# Interface review of a minibinder against a short-chain dehydrogenase

The target was a short-chain dehydrogenase from Bacillota.

Target sequence: MAKHEFGIMTDAPQSGKRYDEYEPRKYDCISVDDDYVEGIAEKLGFIDFYWHTLSIKEKGLAYYGISLIPPCSLKAFIDVIDDIPELYELKGLLEKALSQNKWVIHYGL

Starting binder sequence: MDLAQLKAELKERFKDHPFADQVVDKYVDKAEERYKKKGMSPEEIYEFVFGGNTRKIAEKKILEVIEDYESQ

This is the structural model for those sequences.
Amino acid sequence: MAKHEFGIMTDAPQSGKRYDEYEPRKYDCISVDDDYVEGIAEKLGFIDFYWHTLSIKEKGLAYYGISLIPPCSLKAFIDVIDDIPELYELKGLLEKALSQNKWVIHYGL
Amino acid sequence: MDLAQLKAELKERFKDHPFADQVVDKYVDKAEERYKKKGMSPEEIYEFVFGGNTRKIAEKKILEVIEDYESQ
Repeated sequence: MAKHEFGIMTDAPQSGKRYDEYEPRKYDCISVDDDYVEGIAEKLGFIDFYWHTLSIKEKGLAYYGISLIPPCSLKAFIDVIDDIPELYELKGLLEKALSQNKWVIHYGL
Repeated sequence: MDLAQLKAELKERFKDHPFADQVVDKYVDKAEERYKKKGMSPEEIYEFVFGGNTRKIAEKKILEVIEDYESQ
């Protein structure tokens, strides 16, 4: 099964930096099966994300790419997945990031 | 920069795997479909998903799908 990875960023993304290296261990990422991300992708379509850089702000995840998830978008993301048991590990990660006012990096397909 | 040429390159990269052709086609086609809806041209999609270091990510994810088929 193809998987997405999500990890809490210790530091906020650097302005001017393009995030394009596959480094899930650096951020202690969890893995989420693509089936569950596919099922929620459209529901995330009103939420602001950054695709690879702080210069590219878009609605929804960069499904094939890297998303940078600002703290201000975490509550809405959590609300979308709040009642999905298979995503409770992801929910917990997002709640931790929210409580710490930290960004989350997402590695898509 | 041509998505058809990209498919050919990826199929050659994974030619030793029996499901590679169909997985590569599906992966590239679904990526194109998704970003075309965001208004991206084929050239923009190529660079965004498969350009530079992000190509390594795509190749790893394609291999994961191929290996999943092999384990069924």

The structures and binding effects described here, however plausible, were predicted by computation and never measured.

## Helices 2 and 4

Round 1 introduced K30R+T54L+E64Q, and the binder's predicted hold on the target was essentially unchanged. On helix 2, arginine preserved the salt bridge to target E38. On helix 4, L54 reached target H52 as well as D20, while Q64 traded a like-charge approach to target E5 for a hydrogen bond to the target's K3 backbone. These reasonable-looking contacts brought no clear benefit, and the starting design remained the current lead.

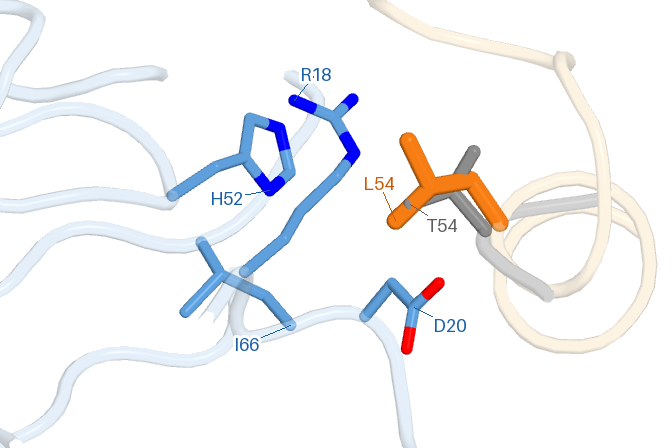
T54L is shown beside target R18, D20, H52 and I66, with the old side chain gray, the new one orange and target residues blue. Here and below, any dashes link polar atoms that lie close in one sampled model; the discussion ignores those that don't recur across predictions.

In round 2, K30H+Y35F+D68S left predicted recognition about equal to that of the current lead. Binder position 30 exchanged its salt bridge for packing and a hydrogen bond with target Y64. F35 still lay against target W51 and Y64 but, lacking a hydroxyl, lost its bonds to the target backbone, and S68 only grazed target M1. New hydrogen bonds, including those to target R18, may have offset the losses.

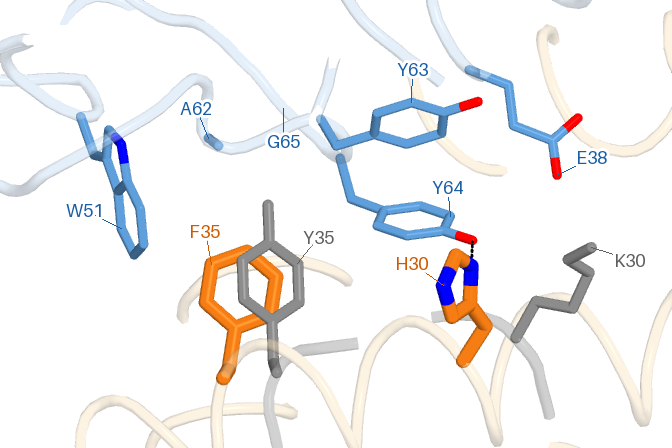
Y35F and K30H are shown with target E38, W51, Y63 and Y64.

## Helix 3 and the surface around target W51 and H52

With A31W+F48R+V49L in round 3, the binder was predicted to bind far less avidly. In the current lead, A31 on helix 2 and V49 on helix 3 both met target Y64, while F48 covered target W51, H52 and A62. The variant could not be placed reliably, so its contacts were unknown. Crowding around target Y64 and a charge on a largely nonpolar patch were both possible causes.

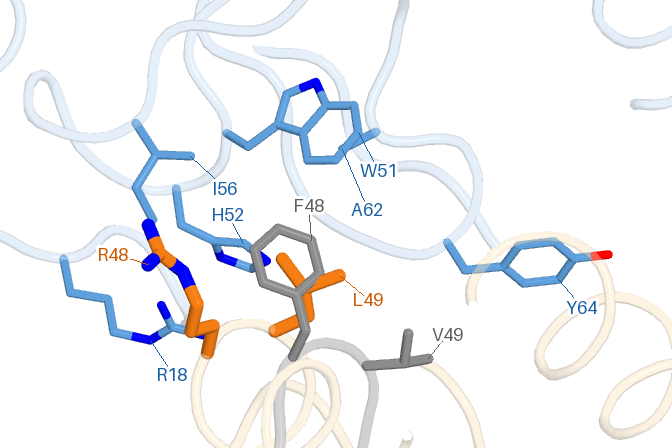
F48R and V49L, laid onto the earlier design's pose, are shown with target W51, H52, A62 and Y64.

Round 4 tested K30I+F48K+E64R, and the computed verdict was destabilizing for binding. Binder R64 formed a salt bridge with target E5 and I30 met target L109, but K48 kept none of the phenylalanine's contacts. The binder shifted, and its Y27 and R34 came away from target Y64. The new charge pair apparently could not make up for the lost packing.

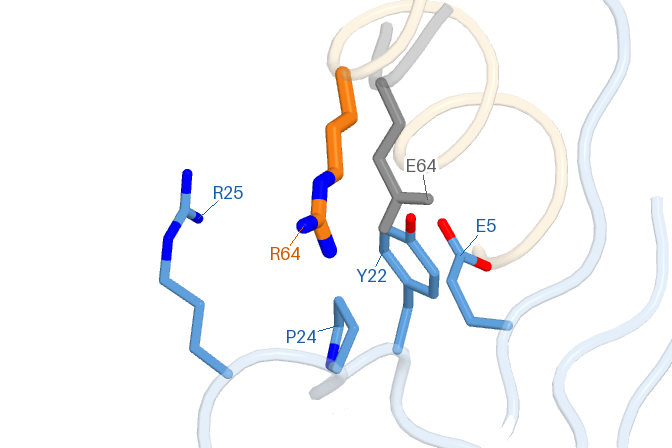
E64R is shown with target E5, Y22 and P24, the old binder laid onto the new pose.

In round 5, the A31W+R34L+F48E variant had a much weaker predicted hold. The replaced residues had rested against the target's aromatic pairs, W51/H52 and Y63/Y64, and no dependable binding arrangement emerged without them. As in round 3, a tryptophan at binder position 31 came with a charge at 48, so their effects could not be separated.

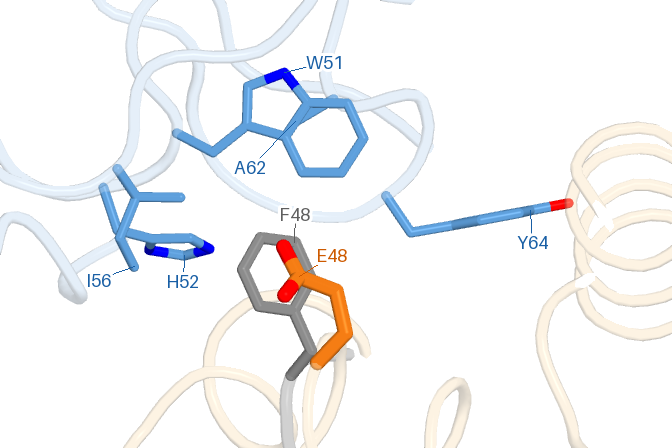
F48E is shown with target W51, H52, A62 and Y64.

Round 6 brought F48L+T54S+K60H, with modelled recognition on a par with the current lead. Binder L48 retained contact with target W51 and H52, suggesting that a nonpolar side chain could serve there without a ring. On helix 4, S54 hydrogen-bonded to target R18 and H60 to target Y22. The replacements were not carried forward.

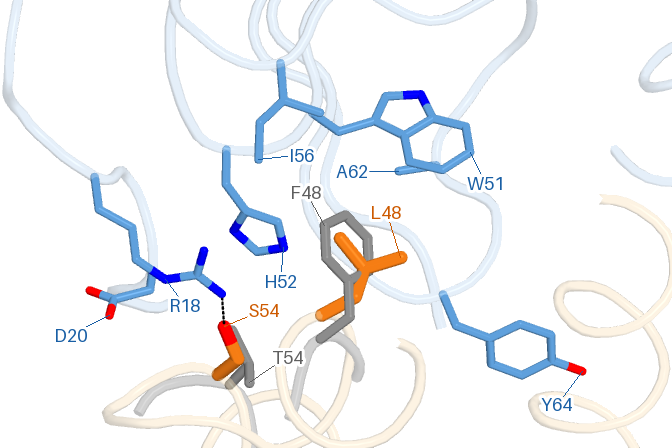
F48L and T54S are shown with target R18, D20, W51 and H52.

## Helix 4, the target's D20–Y22 loop and its C-terminal strand

With Y27R+T54R+D68Y in round 7, the binder was expected to bind much as before. R27 on helix 2 reproduced the tyrosine's contacts with target Y64 and L109, including the backbone hydrogen bond. Binder position 54 moved from target D20 to H52, and Y68 stayed against target M1 without a hydrogen bond. Binder I57 lost contact with target I66, at no evident net cost.

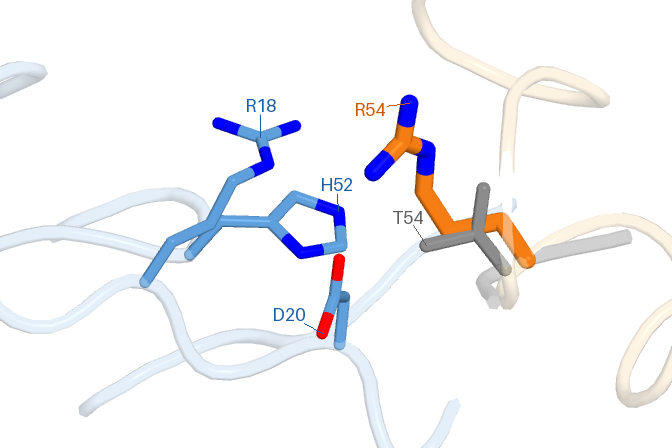
T54R is shown with target R18, D20 and H52.

Round 8 combined V49T+N53D+I57K, which was predicted to destabilize binding. Binder T49 scarcely reached target Y64, and D53 put a negative charge beside target E21, where asparagine had made a hydrogen bond. K57 bonded to the target's L109 backbone but gave up the nonpolar contact with target I66. Repulsion and poorer packing may both have contributed.

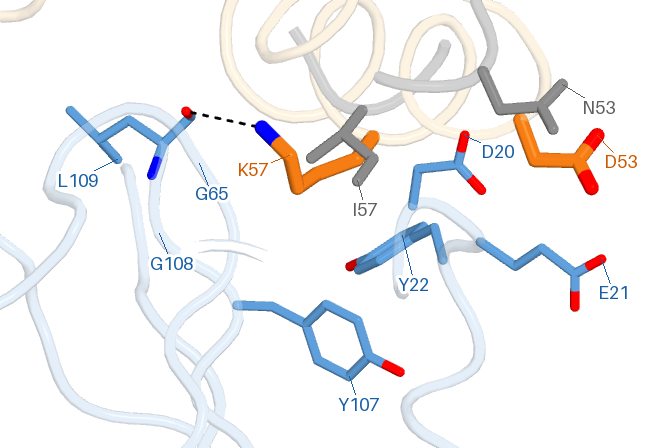
I57K and N53D are shown with target D20, E21, Y22 and L109.

In round 9, Y35V+N53R+K61H greatly weakened the modelled hold. In the current lead, K61 had paired with target E5 and bonded to the target backbone at K3 and G108, Y35 had bonded to the backbone of target Y63 and Y64, and N53 to target E21. Histidine is shorter than lysine and mostly uncharged, and valine has neither ring nor hydroxyl. Those bonds were probably disrupted, though no trustworthy complex was available to show it.

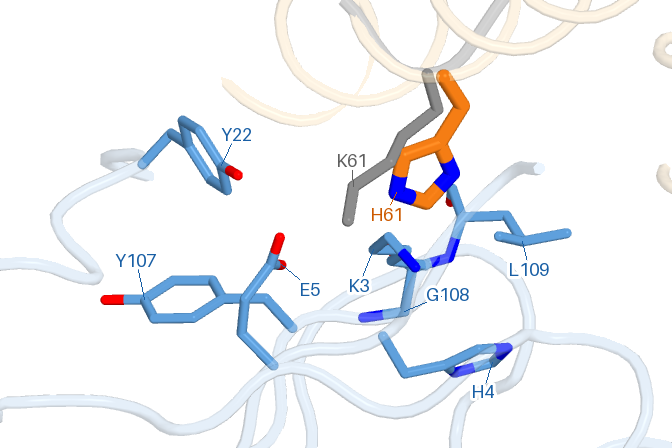
K61H, laid onto the earlier design's pose, is shown with target K3, E5, G108 and L109.

Round 10 introduced R34Y+T54M+I57F, and predicted recognition was greatly improved over the current lead. Binder F57 kept the isoleucine's contacts with target Y22 and I66 and extended to G65, Y107, G108 and L109, as though the ring filled a previously underused hollow. Y34 stayed against target Y63 and Y64 and added a hydrogen bond to the target's L61 backbone. M54 spanned target D20 and H52, while binder N53 switched its hydrogen bond from target E21 to D20. No replacement could be credited alone, and all three were carried forward in the new current lead.

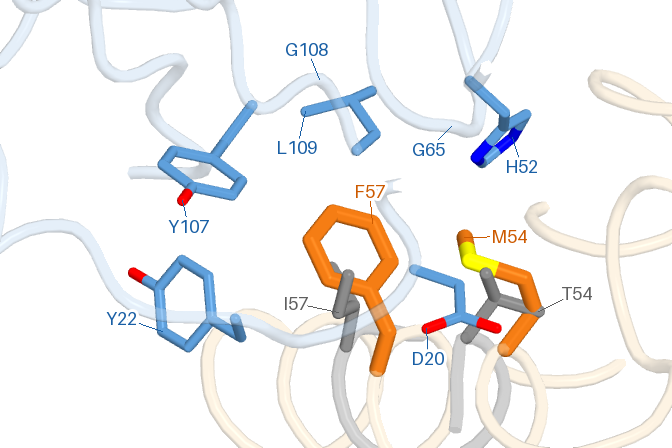
I57F and T54M are shown with target D20, Y22, H52, G65 and Y107 to L109.

## The target's Y63–I66 segment and its neighbours

With Y35V+V49L+M54L in round 11, the binder was expected to bind much less avidly. Binder V35 lost the tyrosine's backbone bonds and only brushed target W51, L49 hardly met target Y64, and K38 lost its bond to target K59. L54 kept the methionine's contacts and added target I66, making positions 35 and 49 the likelier sources of the loss.

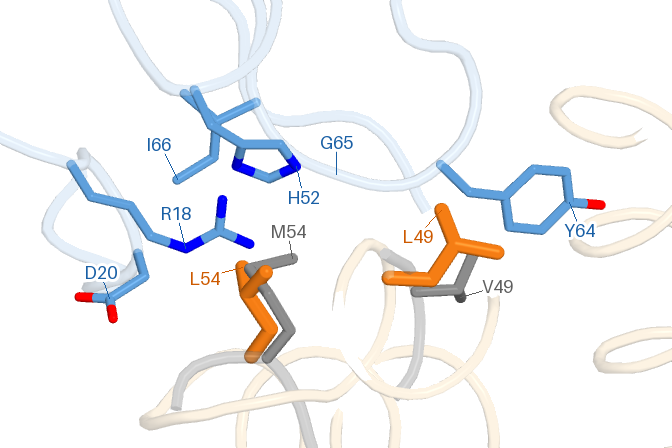
M54L and V49L are shown with target D20, H52, Y64 and I66.

Round 12 tested Y34A+M54N+F57L, and the computed verdict was strongly destabilizing. Binder A34 retained target Y64 but lost Y63 and the bond to L61. N54 made only glancing contacts, and L57 reached target Y22, G65 and I66 but fell short of the C-terminal strand. The interface had thinned at all three positions, which plausibly explained the drop.

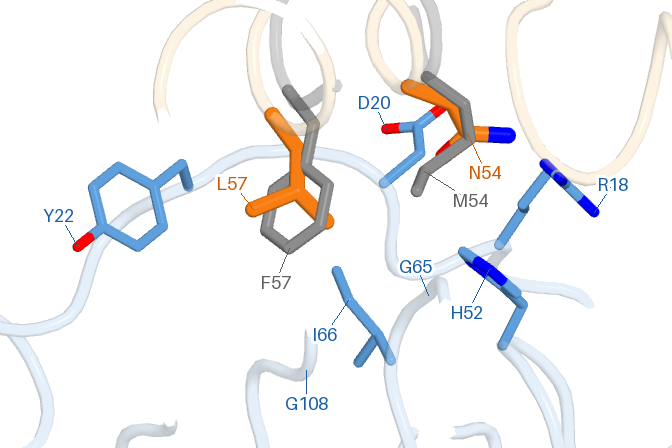
F57L and M54N are shown with target D20, Y22, H52, G65 and I66.

In round 13, the Y34R+F48L+F57I variant had a far weaker predicted hold. Restoring the starting residues removed the bond from binder position 34 to target L61 and left position 57 touching only target E21 and Y22. L48 still met target W51 and H52 and had been tolerated in round 6, so suspicion fell on the reversions.

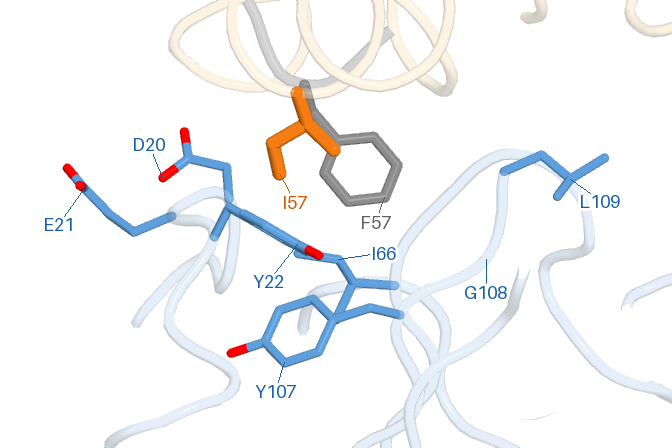
F57I is shown with target E21, Y22, I66 and Y107 to L109.

Round 14 brought K38F+F48M+F57I, and computed recognition roughly matched the current lead, which stayed in place. Binder I57 again reached only target E21 and Y22. F38 lay against target W51 without the lysine's hydrogen bond, and M48 met target W51 and H52. The contacts did not explain why losing the ring at 57 cost so little here. Retaining binder Y34 may have mattered, or the new nonpolar residues may have compensated.

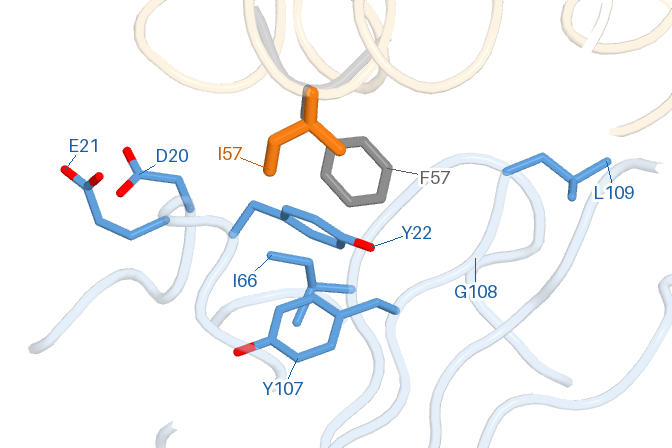
F57I is shown beside target D20, E21, Y22, I66 and L109.

With K38Q+F57A+E64D in round 15, the binder was predicted to bind far less avidly. Binder A57 kept only a faint contact with target Y22, and Q38 merely skimmed target W51 and K59. Position 64 had been marginal already, and aspartate there found no lasting partner. Unlike round 14, this variant gave up firm packing at both 38 and 57, a likely reason for the difference.

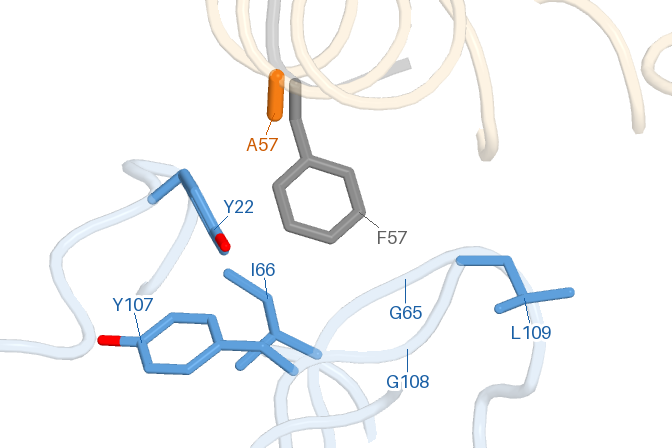
F57A is shown with target Y22, G65, I66 and Y107 to L109.

## Binder helices 2 to 4 across the target's aromatic residues

Round 16 combined F48L+M54A+K60H, which was computed to be about neutral for binding and was not kept. Binder L48 held target W51 and H52, and H60 took over the contact with target Y22. A54 made little contact, and several interactions lapsed elsewhere, including that of binder V49 with target Y64. A new contact between binder M40 and target W51, along with a bond from the L48 backbone to target R18, may have balanced them.

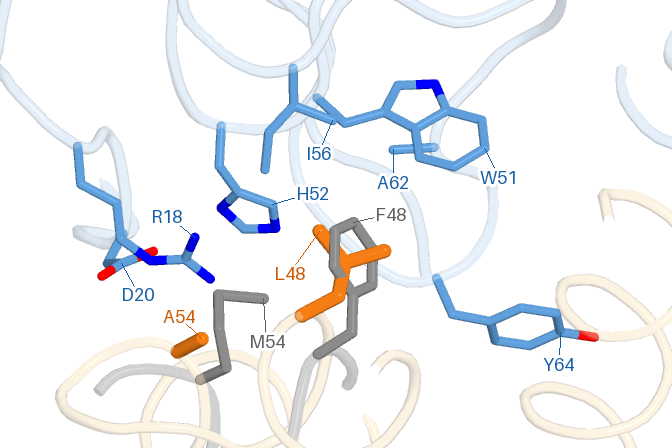
F48L and M54A are shown with target R18, D20, W51 and H52.

In round 17, K38E+M54F+F57Y left the predicted hold much weaker. Binder E38 remained against target W51 but lost the bond to the target's K59 backbone, and F54 turned from target D20 toward Y64 and G65. Y57 hydrogen-bonded to the backbone of target G65 and G108 but no longer touched L109. Burying a hydroxyl can cost more than its bonds return, although the charge reversal at 38 or the bulk at 54 could equally have been responsible.

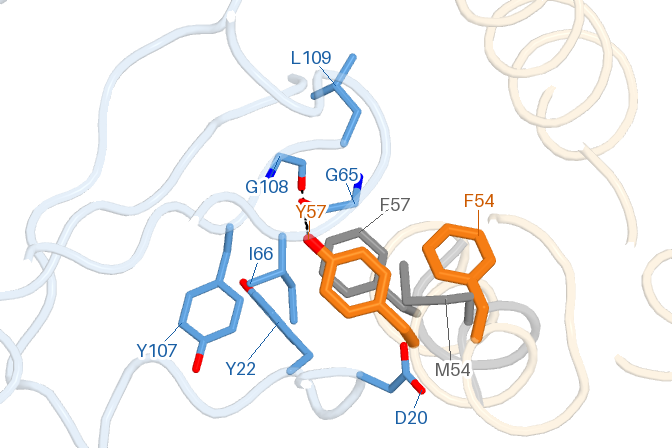
F57Y and M54F are shown with target D20, Y22, G65, I66, Y107 and G108.

Round 18 introduced E33K+Y34K+D68E, and modelled recognition was poorer than in the current lead. Binder position 33 had no stable target partner before or after, and E68 preserved the interactions with target M1. K34 still lay along target Y63 and Y64 but lacked the bond to L61, and binder F57 slipped off target G65. Losing the tyrosine was the most likely cause.

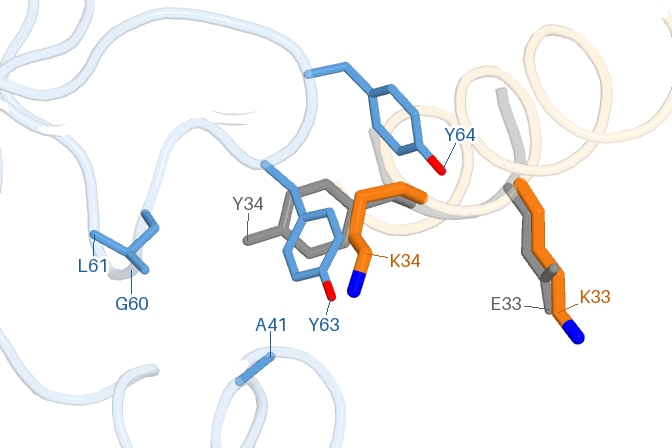
Y34K and E33K are shown with target L61, Y63 and Y64.

With K30G+F48L+K60H in round 19, the binder was predicted to bind more avidly, and this variant became the current lead. Position 30 was peripheral as either lysine or glycine, L48 met target W51 and H52, and H60 met target Y22. Nearby, binder N53 gained a bond to the target's D20 backbone and M54 reached target I66. F48L+K60H had appeared in neutral variants with serine or alanine at 54, so the gain could have reflected the retained methionine, the glycine or both.

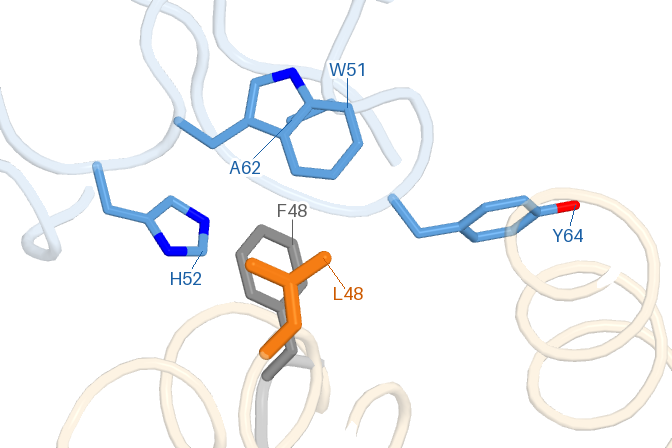
F48L is shown with target W51, H52, A62 and Y64.

## The whole interface

The round 19 design was the best overall, with far better predicted binding than the start. It carried K30G+R34Y+F48L+T54M+I57F+K60H.

Final binder sequence: MDLAQLKAELKERFKDHPFADQVVDKYVDGAEEYYKKKGMSPEEIYELVFGGNMRKFAEHKILEVIEDYESQ

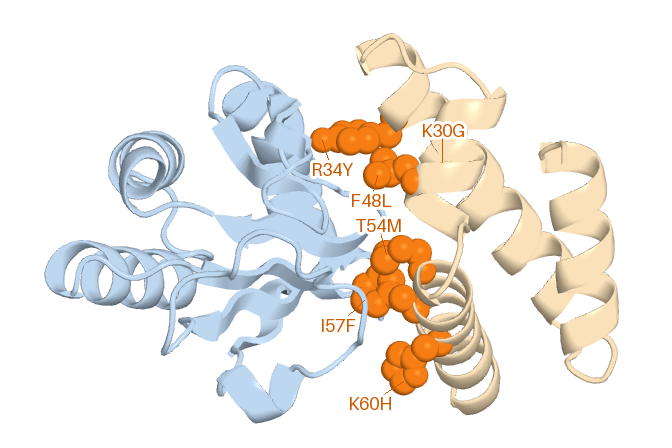
The final complex is shown with the target pale blue, the binder pale orange and the side chains that differ from the start as orange spheres.

On helix 2, the predictions favored tyrosines at binder positions 34 and 35, whose rings lay against target Y64 and nearby aromatics while they hydrogen-bonded to the target backbone. Every variant that gave up Y34 fared worse, whereas phenylalanine at 35 was tolerated once. Compact A31 and V49 suited the space beside target Y64, and lysine or phenylalanine at 38 suited target W51. On helix 3, position 48 did best with a nonpolar residue against target W51 and H52: leucine, phenylalanine or methionine.

On helix 4, the favored set was N53 and M54 by target D20, F57 between target Y22 and the C-terminal strand, and K61 paired with target E5. Isoleucine could stand in at 57 when accompanied by Y34, F38 and M48. Binder positions 30, 54, 60, 64 and 68 accepted varied chemistry.

The predictions disfavored variants with a charge at binder position 48 or 53, tryptophan at 31, valine at 35, glutamine or glutamate at 38, leucine or threonine at 49, histidine at 61, or alanine, leucine, lysine or tyrosine at 57. Because replacements always came in groups, each of these preferences remained an inference. Overall, the predictions favored broad nonpolar and aromatic packing supported by bonds to the target backbone, and a new hydrogen bond or salt bridge was no assurance of a better design.